Editing an antibody against SWC7

The target is SWR1-complex protein 7 (SWC7) from Kluyveromyces lactis: MSTQNDSIALLLLQITLYHQQELAHADSSLSLDELLVEPIVDNTVVEKFTSHSMVQIYAPELAPLNIRSIKGLISDLFTNTNIQEPKNLITLANHYYSERLNYLQEEKIPELIQQMKDEYRKLAE

The starting binder is an antibody Fv: VH: EVQLVESGGGLVQPGGSLRLSCAASGFTFSSYSMNWVRQAPGKGLEWVSYISSDSDYIYYADSVKGRFTISRDNAKNSLSLQMNSLRDEDTAVYYCARESTSVTGWYHTYYGMDVWGQGTTVTVSS VL: DIQMTQSPSSVSASVGDRVTITCRASQGIRSWLAWYQQKPGKAPKFLIYKASSLQSGVPSRFSGSGSGTDFTLTISSLQPEDFATYYCQQANRYPYTFGGGTKVEIK

The predicted pose of the binder on its target:
């Protein structure tokens, strides 16, 4: 249950993060720094999440959720995730990614973990 | 070997249509955003259009908006550009170009275009 | 739209010379600038991303610098294979825009 929740949380955070990047790149009145803390959640985010194969297969109870419920899930991630860093989409995604890799650490590659952390840091610049 | 190969260029009259194709090989096409970039004879580079890996984010240069349609088929590793209502100023070499991305593919890095095809020539002339 | 102004439009140089090409953005683009090399009849080749990071396989004589609005590509010791046209490109906003190009010719 917690492993499924971590993978689903990471998926929702990734979809939401990518959406903010594209919105900010397309609209000069939007600030990515602000969107990372208070993301715009619209039908694009909802449709990408609820139609995703991971949701359909591993969390089918989430597939019929509407935009209000998806906004609630994102709000819950901000409220309930315990991390030391200031909370934003990047630091939350890093947390769930690290939690995921910790479960796989006995099977998985340390250099992949380092590579992914470097990519997140480059995005935050 | 990472490769992009464009096709579908040719001679067309103003107001006509062409469909360009780009065949991708040697990499996981479905993990990369793609661009079309054109170069008129003796001129510089002009970005034409962008499509995200899942087709959910699509953008056009103002000069082609409403006339050109970018699309992709990830099952066939192909990128397309449908060009309608062609004008003399659309005469160019058209390149497909792969957007550089991180290993994870979870976010857009905006690094630029790291792999380019050799181009296909479109000539719009009466 | 963000306009990119490259200078000079051309430069004549000898093998071994230090060549500097500048690129200026009409508004701030942070460090989201790429450099490309294009030889006649060929597709552009990706050189530099994020203003200063060398793409894999690019010789160390190429370097980039700058942030905000003013950017520089430097070739520290020009080689025969470096005669080409060079383009900058911003990736800070859609539409992506290129500079007008700088042609590097042998003196």
């Amino acid at each position: 249950m917690s492993t499924q929740n971590d993978s689903i949380a990471l998926l929702l955070l990734q979809i939401t993060l990518y959406h903010q990047q594209e919105l900010a790149h397309a609209d000069s009145s939007l600030s990515l720094d602000e969107l990372l803390v208070e993301p715009i959640v619209d039908n694009t985010v909802v449709e990408k999440f609820t139609s995703h194969s991971m949701v359909q297969i591993y969390a089918p109870e989430l597939a019929p959720l509407n935009i209000r419920s998806i906004k609630g899930l994102i709000s819950d991630l901000f409220t309930n995730t315990n991390i030391q860093e200031p909370k934003n989409l990047i630091t939350l995604a890093n947390h769930y990614y690290s939690e995921r890799l910790n479960y796989l650490q006995e099977e998985k590659i340390p250099e992949l973990i380092q590579q992914m952390k470097d990519e997140y840091r480059k995005l935050a610049e | 070997e990472v490769q992009l190969v464009e096709s579908g260029g040719g001679l067309v009259q103003p107001g006509g249509s062409l469909r360009l194709s780009c065949a991708a090989s040697g990499f996981t096409f479905s993990s990369y955003s793609m661009n079309w970039v054109r170069q008129a004879p003796g001129k510089g580079l002009e970005w034409v259009s962008y499509i995200s890996s899942d087709s959910d984010y699509i953008y056009y240069a103002d000069s082609v908006k409403g006339r050109f349609t970018i699309s992709r088929d990830n099952a066939k590793n192909s990128l397309s550009l449908q060009m309608n209502s062609l004008r003399d100023e659309d005469t160019a070499v058209y390149y497909c170009a792969r957007e550089s991305t991180s290993v994870t593919g979870w976010y857009h890095t905006y690094y630029g275009m790291d792999v380019w095809g050799q181009g296909t020539t479109v000539t719009v002339s009466s | 739209d963000i306009q990119m102004t490259q200078s000079p439009s051309s430069v004549s140089a000898s093998v071994g010379d230090r060549v500097t090409i500048t690129c200026r953005a009409s508004q701030g683009i942070r460090s989201w600038l790429a450099w490309y090399q294009q030889k006649p009849g060929k597709a552009p080749k990706f050189l530099i991303y994020k203003a200063s990071s060398l793409q894999s396989g690019v010789p160390s004589r190429f370097s980039g610098s700058g942030s905000g609005t003013d950017f520089t590509l430097t070739i520290s010791s020009l080689q025969p294979e470096d005669f080409a046209t060079y383009y900058c490109q911003q990736a800070n906003r859609y539409p992506y825009t290129f500079g007008g190009g700088t042609k590097v010719e042998i003196k």

The site centres on a target helix carrying Tyr18, Gln21, Glu22 and His25. The heavy chain's CDR-H2 loop meets this helix and Lys48, CDR-H3 reaches across to Leu10 and Tyr97, and the light chain's CDR-L3 gathers around His25. Antibody residues are marked HC (heavy) or LC (light) and numbered sequentially along each chain; unmarked residues are the target's. All structures and binding effects here are computed, not measured.

The first mutant has leucine in place of HC Tyr107, which rests against Leu17, and glutamate in place of HC Thr109, which has no steady contact. The pair is predicted to leave the binder holding the target more tightly, and this becomes the best design so far. The leucine settles against Gln21 and Ile90, while the glutamate finds no partner. HC Trp106 gains a hydrogen bond to Asn94, and HC His108 loses its bond to Glu22. A compact nonpolar side chain may suit the surface by Ile90, though the edits cannot be separated.

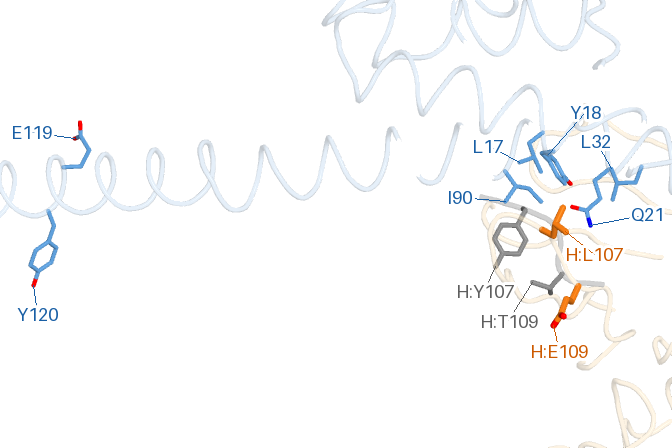
Leucine at HC 107 and glutamate at HC 109 with Leu17, Gln21 and Ile90, showing old side chains in gray, new ones in orange and target residues in blue. In every panel, a dashed line is a polar contact in that particular model; some don't hold up in repeat predictions, and the text doesn't count them.

Next come tryptophan in place of HC Asp56 and threonine in place of both HC Tyr57 and LC Arg93. The aspartate forms a salt bridge with Lys48, the tyrosine covers Tyr18, His19 and Glu22, and the arginine meets Ser28 and the Ala24 backbone. Predicted engagement of the target wanes sharply, so the edits are dropped. The mutant cannot be placed reliably on the target, leaving its contacts unknown. Losing both a charge pair and a broad aromatic contact is a plausible cause.

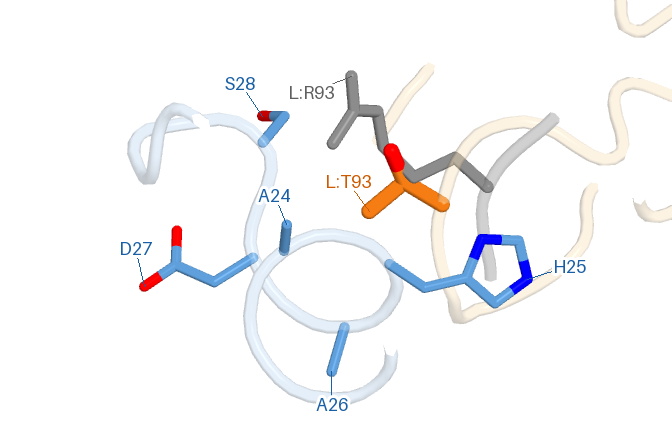
Threonine in place of LC Arg93, with Ala24, His25 and Ser28.

Another mutant puts asparagine in place of HC Ser33, tryptophan in place of HC Tyr57 and tyrosine in place of LC Asn92. The serine, in CDR-H1, has no steady contact; HC Tyr57 hydrogen-bonds to His19, and the LC Asn92 backbone to His25. Modelling suggests poorer binding, and the mutant is set aside. HC Asn33 grazes Tyr18, and the backbone bond survives. The tryptophan reaches Leu23 but gives up Tyr18 and the His19 bond, which may explain the decline.

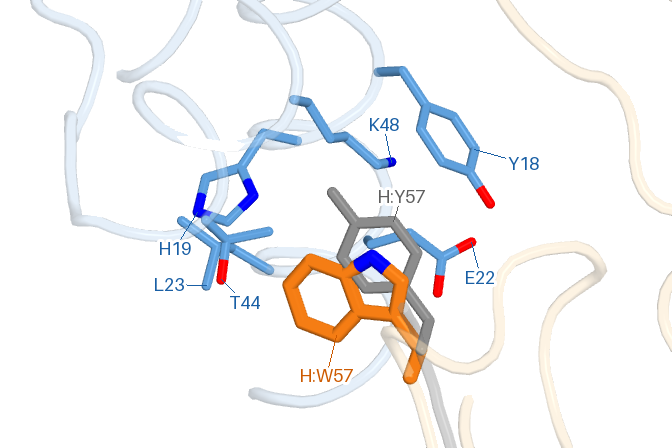
Tryptophan in place of HC Tyr57, with Tyr18, His19, Glu22 and Leu23.

The same HC Ser33 and LC Asn92 edits now accompany tryptophan in place of LC Tyr94, which lies against His25 and Ala26 and hydrogen-bonds to Glu22 and the His25 backbone. This combination is expected to loosen binding and is not kept. Tryptophan preserves the packing but neither bond, and LC Tyr92 only brushes His25. Extra ring surface seems a poor trade for hydrogen bonds here.

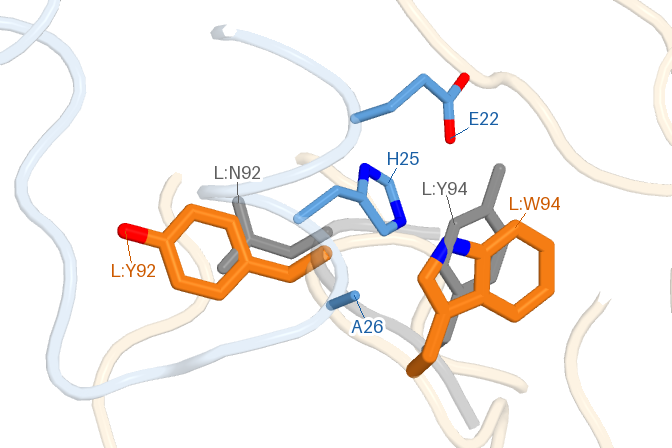
Tryptophan at LC 94 and tyrosine at LC 92, with Glu22, His25 and Ala26.

Asparagine in place of HC Ser33 is then paired with glutamine in place of HC His108, which leans on Tyr18 and bonds to Gln21 through its backbone. Computed engagement persists about unchanged, so the best design so far stands. Glutamine keeps the backbone bond, which needs no particular side chain, but loses the Tyr18 contact. New contacts between LC Tyr96 and His25 may compensate.

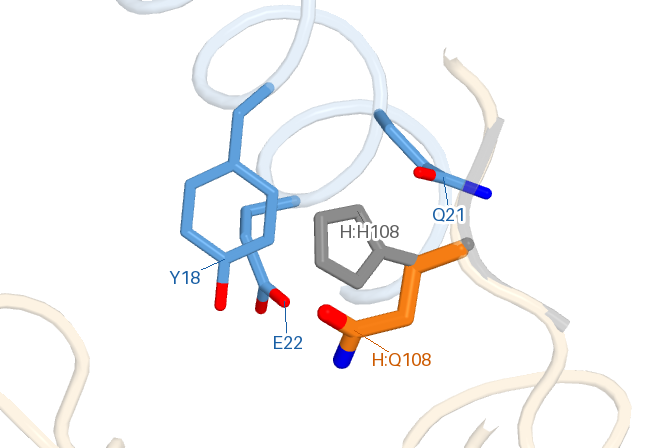
Glutamine in place of HC His108, with Tyr18, Gln21 and Glu22.

The next mutant combines asparagine in place of HC Ser33 with tyrosine in place of LC Ala91, which currently just skims His25. The prediction points to poorer binding, and both edits are discarded. The new tyrosine's backbone bonds to His25, as does LC Tyr96, while LC Arg93 loses its bond to Ala24. These contacts do not clearly explain the result, though the ring may be too bulky here.

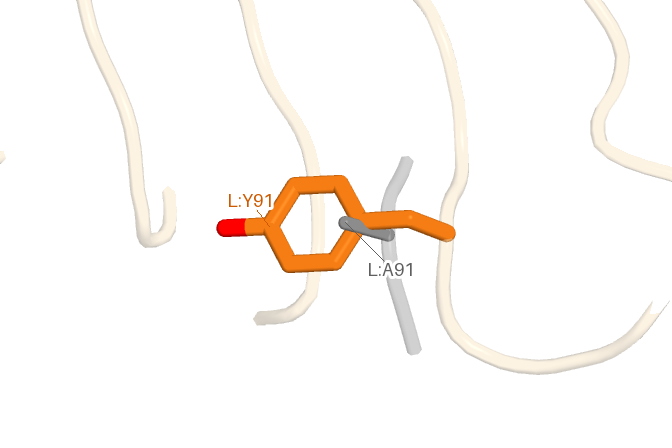
Tyrosine in place of LC Ala91, with no target residue near enough to draw.

Asparagine in place of HC Ser33 appears again, with aspartate in place of HC Glu99, which has no steady contact, and tryptophan in place of HC Tyr110, which bonds to Glu22 and touches His25. Predicted binding is slightly tighter, and all three edits are carried forward. The tryptophan trades the hydrogen bond for packing across Gln21, Glu22 and His25, LC Tyr96 engages His25, and the aspartate stays off the target. Broader coverage of the helix may help, but no edit is isolated.

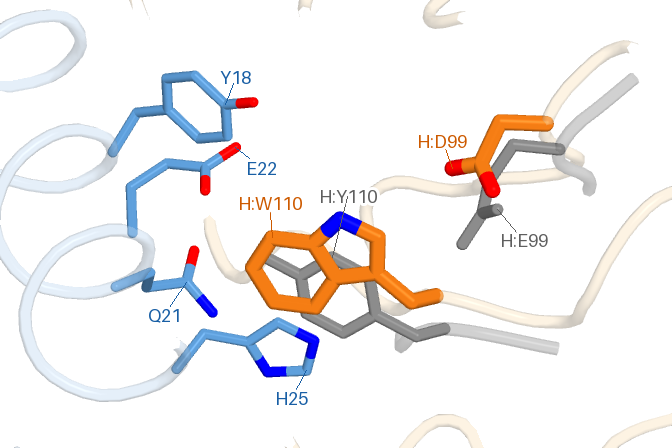
Tryptophan at HC 110 and aspartate at HC 99, with Tyr18, Gln21, Glu22 and His25.

A single edit follows: tyrosine in place of HC Thr104, a CDR-H3 residue without a steady target contact. Modelled engagement stays about level, and threonine is retained. The tyrosine also finds no partner, so its added surface presumably goes unused.

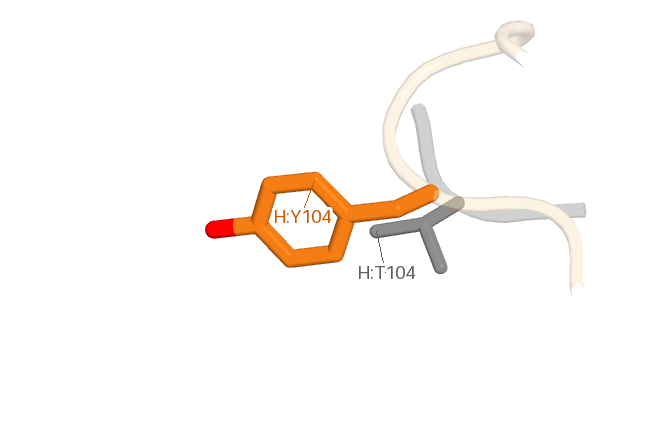
Tyrosine in place of HC Thr104, with no target residue within drawing range.

Another mutant has asparagine in place of HC Ser52, glycine in place of HC Thr104 and tyrosine in place of HC Gly105. Of the old residues, only HC Gly105 reaches the target, grazing Ile90. The calculation suggests poorer binding, so none is kept. The asparagine brushes Tyr18 and Glu22, and the tyrosine brushes Asn94 and Tyr97. HC Trp106 gains contacts, while LC Trp32 leaves His25. This mixed picture gives no clear cause; moving the glycine may strain the loop.

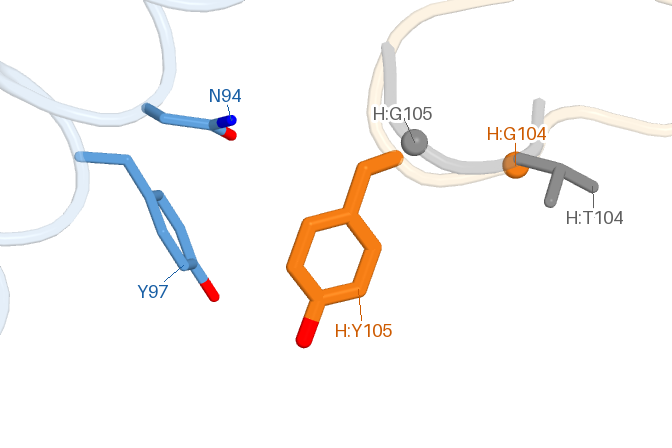
Tyrosine at HC 105 and glycine at HC 104, with Asn94 and Tyr97.

Next are tryptophan in place of HC Asp56, asparagine in place of HC Leu107, threonine in place of HC Trp110 and glutamine in place of LC Ala91. The old residues meet, respectively, Lys48; Gln21 and Ile90; Gln21, Glu22 and His25; and His25. Together the edits are predicted to leave the binder holding much less tightly, and they are dropped. HC Trp56 lies against Thr44, Glu47 and Lys48 without a salt bridge, and HC Asn107 bonds to Gln21 but loses Ile90. The threonine and glutamine scarcely reach His25, which also loses LC Trp32 and LC Tyr96. Several losses probably add up.

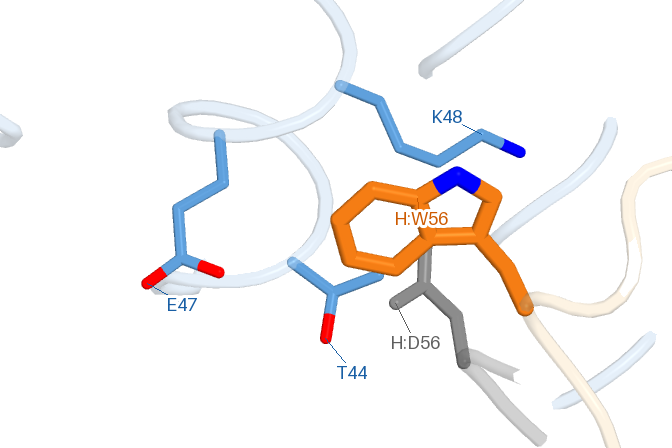
Tryptophan in place of HC Asp56, with Thr44, Glu47 and Lys48.

Glutamine in place of HC His108, the neighbour of Tyr18 and Gln21, is now tried alone. Expected engagement is essentially unchanged, and the best design so far stays. This time glutamine reproduces both the Tyr18 packing and the backbone bond to Gln21, suggesting that the histidine ring is dispensable.

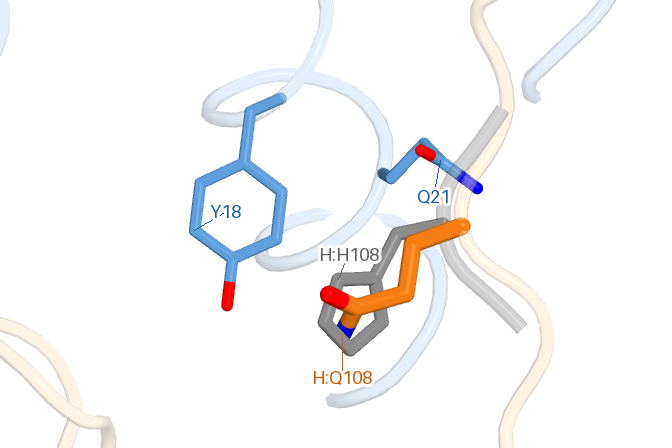
Glutamine in place of HC His108, with Tyr18 and Gln21.

That glutamine edit then joins asparagine in place of HC Ser52, tyrosine in place of HC Trp110 and serine in place of LC Ala91. HC Ser52 has no steady contact, the tryptophan spans Gln21, Glu22 and His25, and the alanine's backbone bonds to His25. Modelling suggests slightly better binding, making this the best design so far. The restored tyrosine bonds to Glu22, as HC Tyr59 now does. The glutamine rests on Tyr18 and Gln21, the asparagine grazes Tyr18, and LC Ser91 keeps the backbone bond, although LC Trp32 leaves His25. Better hydrogen bonding around the Glu22 carboxylate may underlie the shared gain.

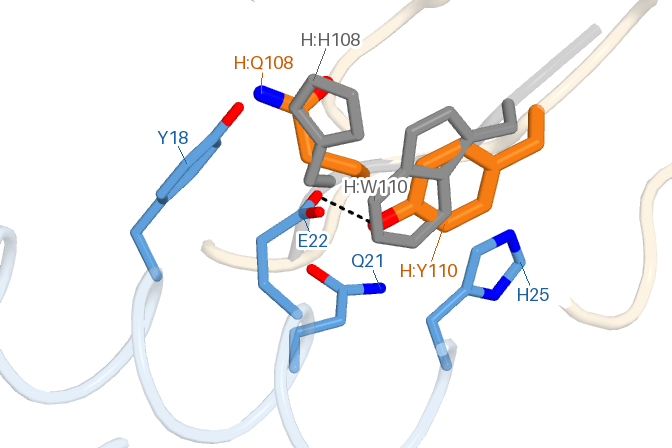
Tyrosine at HC 110 and glutamine at HC 108, with Tyr18, Gln21, Glu22 and His25.

The next edit is asparagine in place of HC Leu107, which sits against Gln21 and Ile90. It is predicted to weaken binding, so leucine stays. Asparagine makes only glancing contact with either residue. Since it is similar in size but polar, this lone edit suggests that the position depends on nonpolar packing.

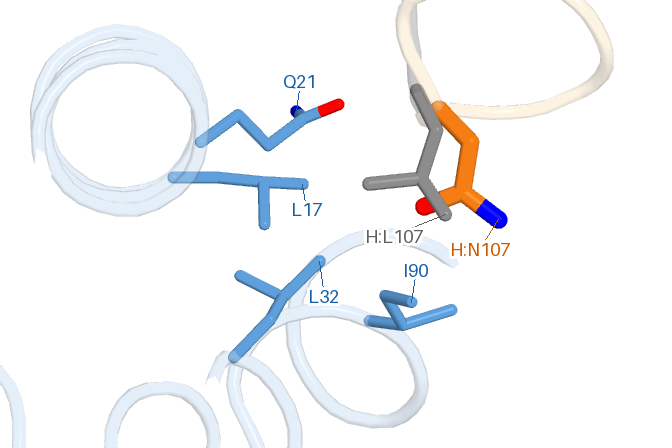
Asparagine in place of HC Leu107, with Leu17, Gln21, Leu32 and Ile90.

Another mutant puts aspartate in place of HC Ser31, tryptophan in place of HC Tyr110 and histidine in place of LC Asn92. The serine has no steady contact, the tyrosine touches Gln21 and His25 and bonds to Glu22, and the asparagine's backbone bonds to His25. Computed engagement holds about steady, and the edits are not adopted. The aspartate finds no partner, the histidine keeps the backbone bond, and the tryptophan retains only His25. HC Tyr59 and LC Tyr96 also lose hydrogen bonds, so the contacts do not explain the level result, and those bonds may matter less than they appear to.

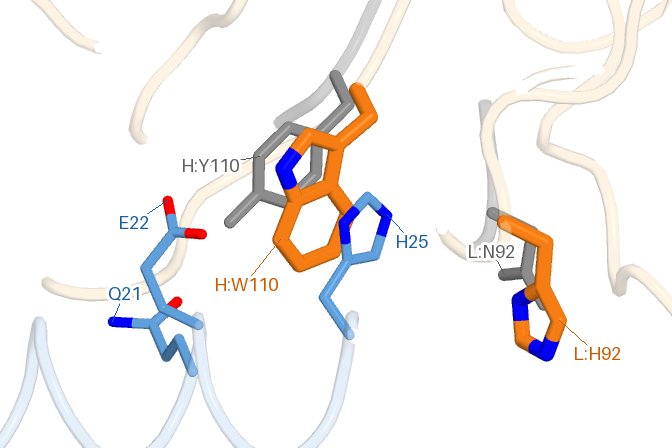
Tryptophan at HC 110 and histidine at LC 92, with Gln21, Glu22 and His25.

The best design overall is the twelfth mutant: VH: EVQLVESGGGLVQPGGSLRLSCAASGFTFSSYNMNWVRQAPGKGLEWVSYINSDSDYIYYADSVKGRFTISRDNAKNSLSLQMNSLRDEDTAVYYCARDSTSVTGWLQEYYGMDVWGQGTTVTVSS VL: DIQMTQSPSSVSASVGDRVTITCRASQGIRSWLAWYQQKPGKAPKFLIYKASSLQSGVPSRFSGSGSGTDFTLTISSLQPEDFATYYCQQSNRYPYTFGGGTKVEIK

It differs from the start by HC Asn33, HC Asn52, HC Asp99, HC Leu107, HC Gln108, HC Glu109 and LC Ser91. Its interface is modelled with confidence, and its predicted binding is far better than the starting antibody's.

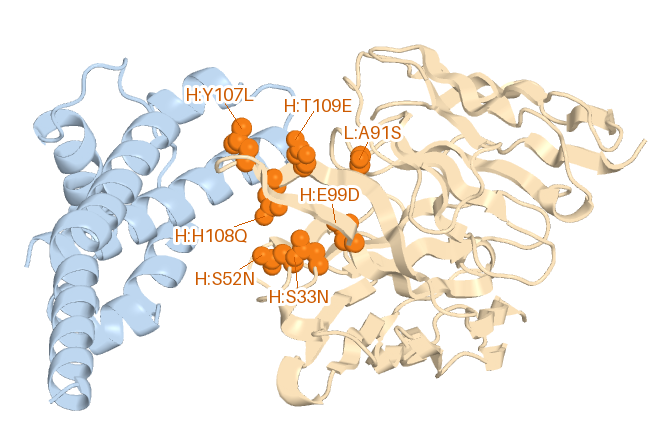
The whole final complex, with the target pale blue, the binder pale orange and side chains that differ from the start as orange spheres.

Against this target, the predictions favor acidic residues at HC 54 and HC 56 facing Lys48, and tyrosines at HC 57 and LC 94 that both cover the central helix and hydrogen-bond to it. In CDR-H3 they favor nonpolar leucine at HC 107 beside Ile90, with the unedited HC Trp106 lying against Leu10, Leu17 and Tyr97. HC 108 accepts histidine or glutamine, and HC 110 appears to accept tyrosine or tryptophan over His25, where a small residue at LC 91 also suits.

They argue against polar asparagine at HC 107 and show no gain from a ring at HC 104. Less certainly, because the edits come in groups, they discourage tryptophan at HC 56, HC 57 or LC 94, bulk at LC 91 or HC 105, and shrinking the aromatic residues at HC 57 or HC 110 to threonine.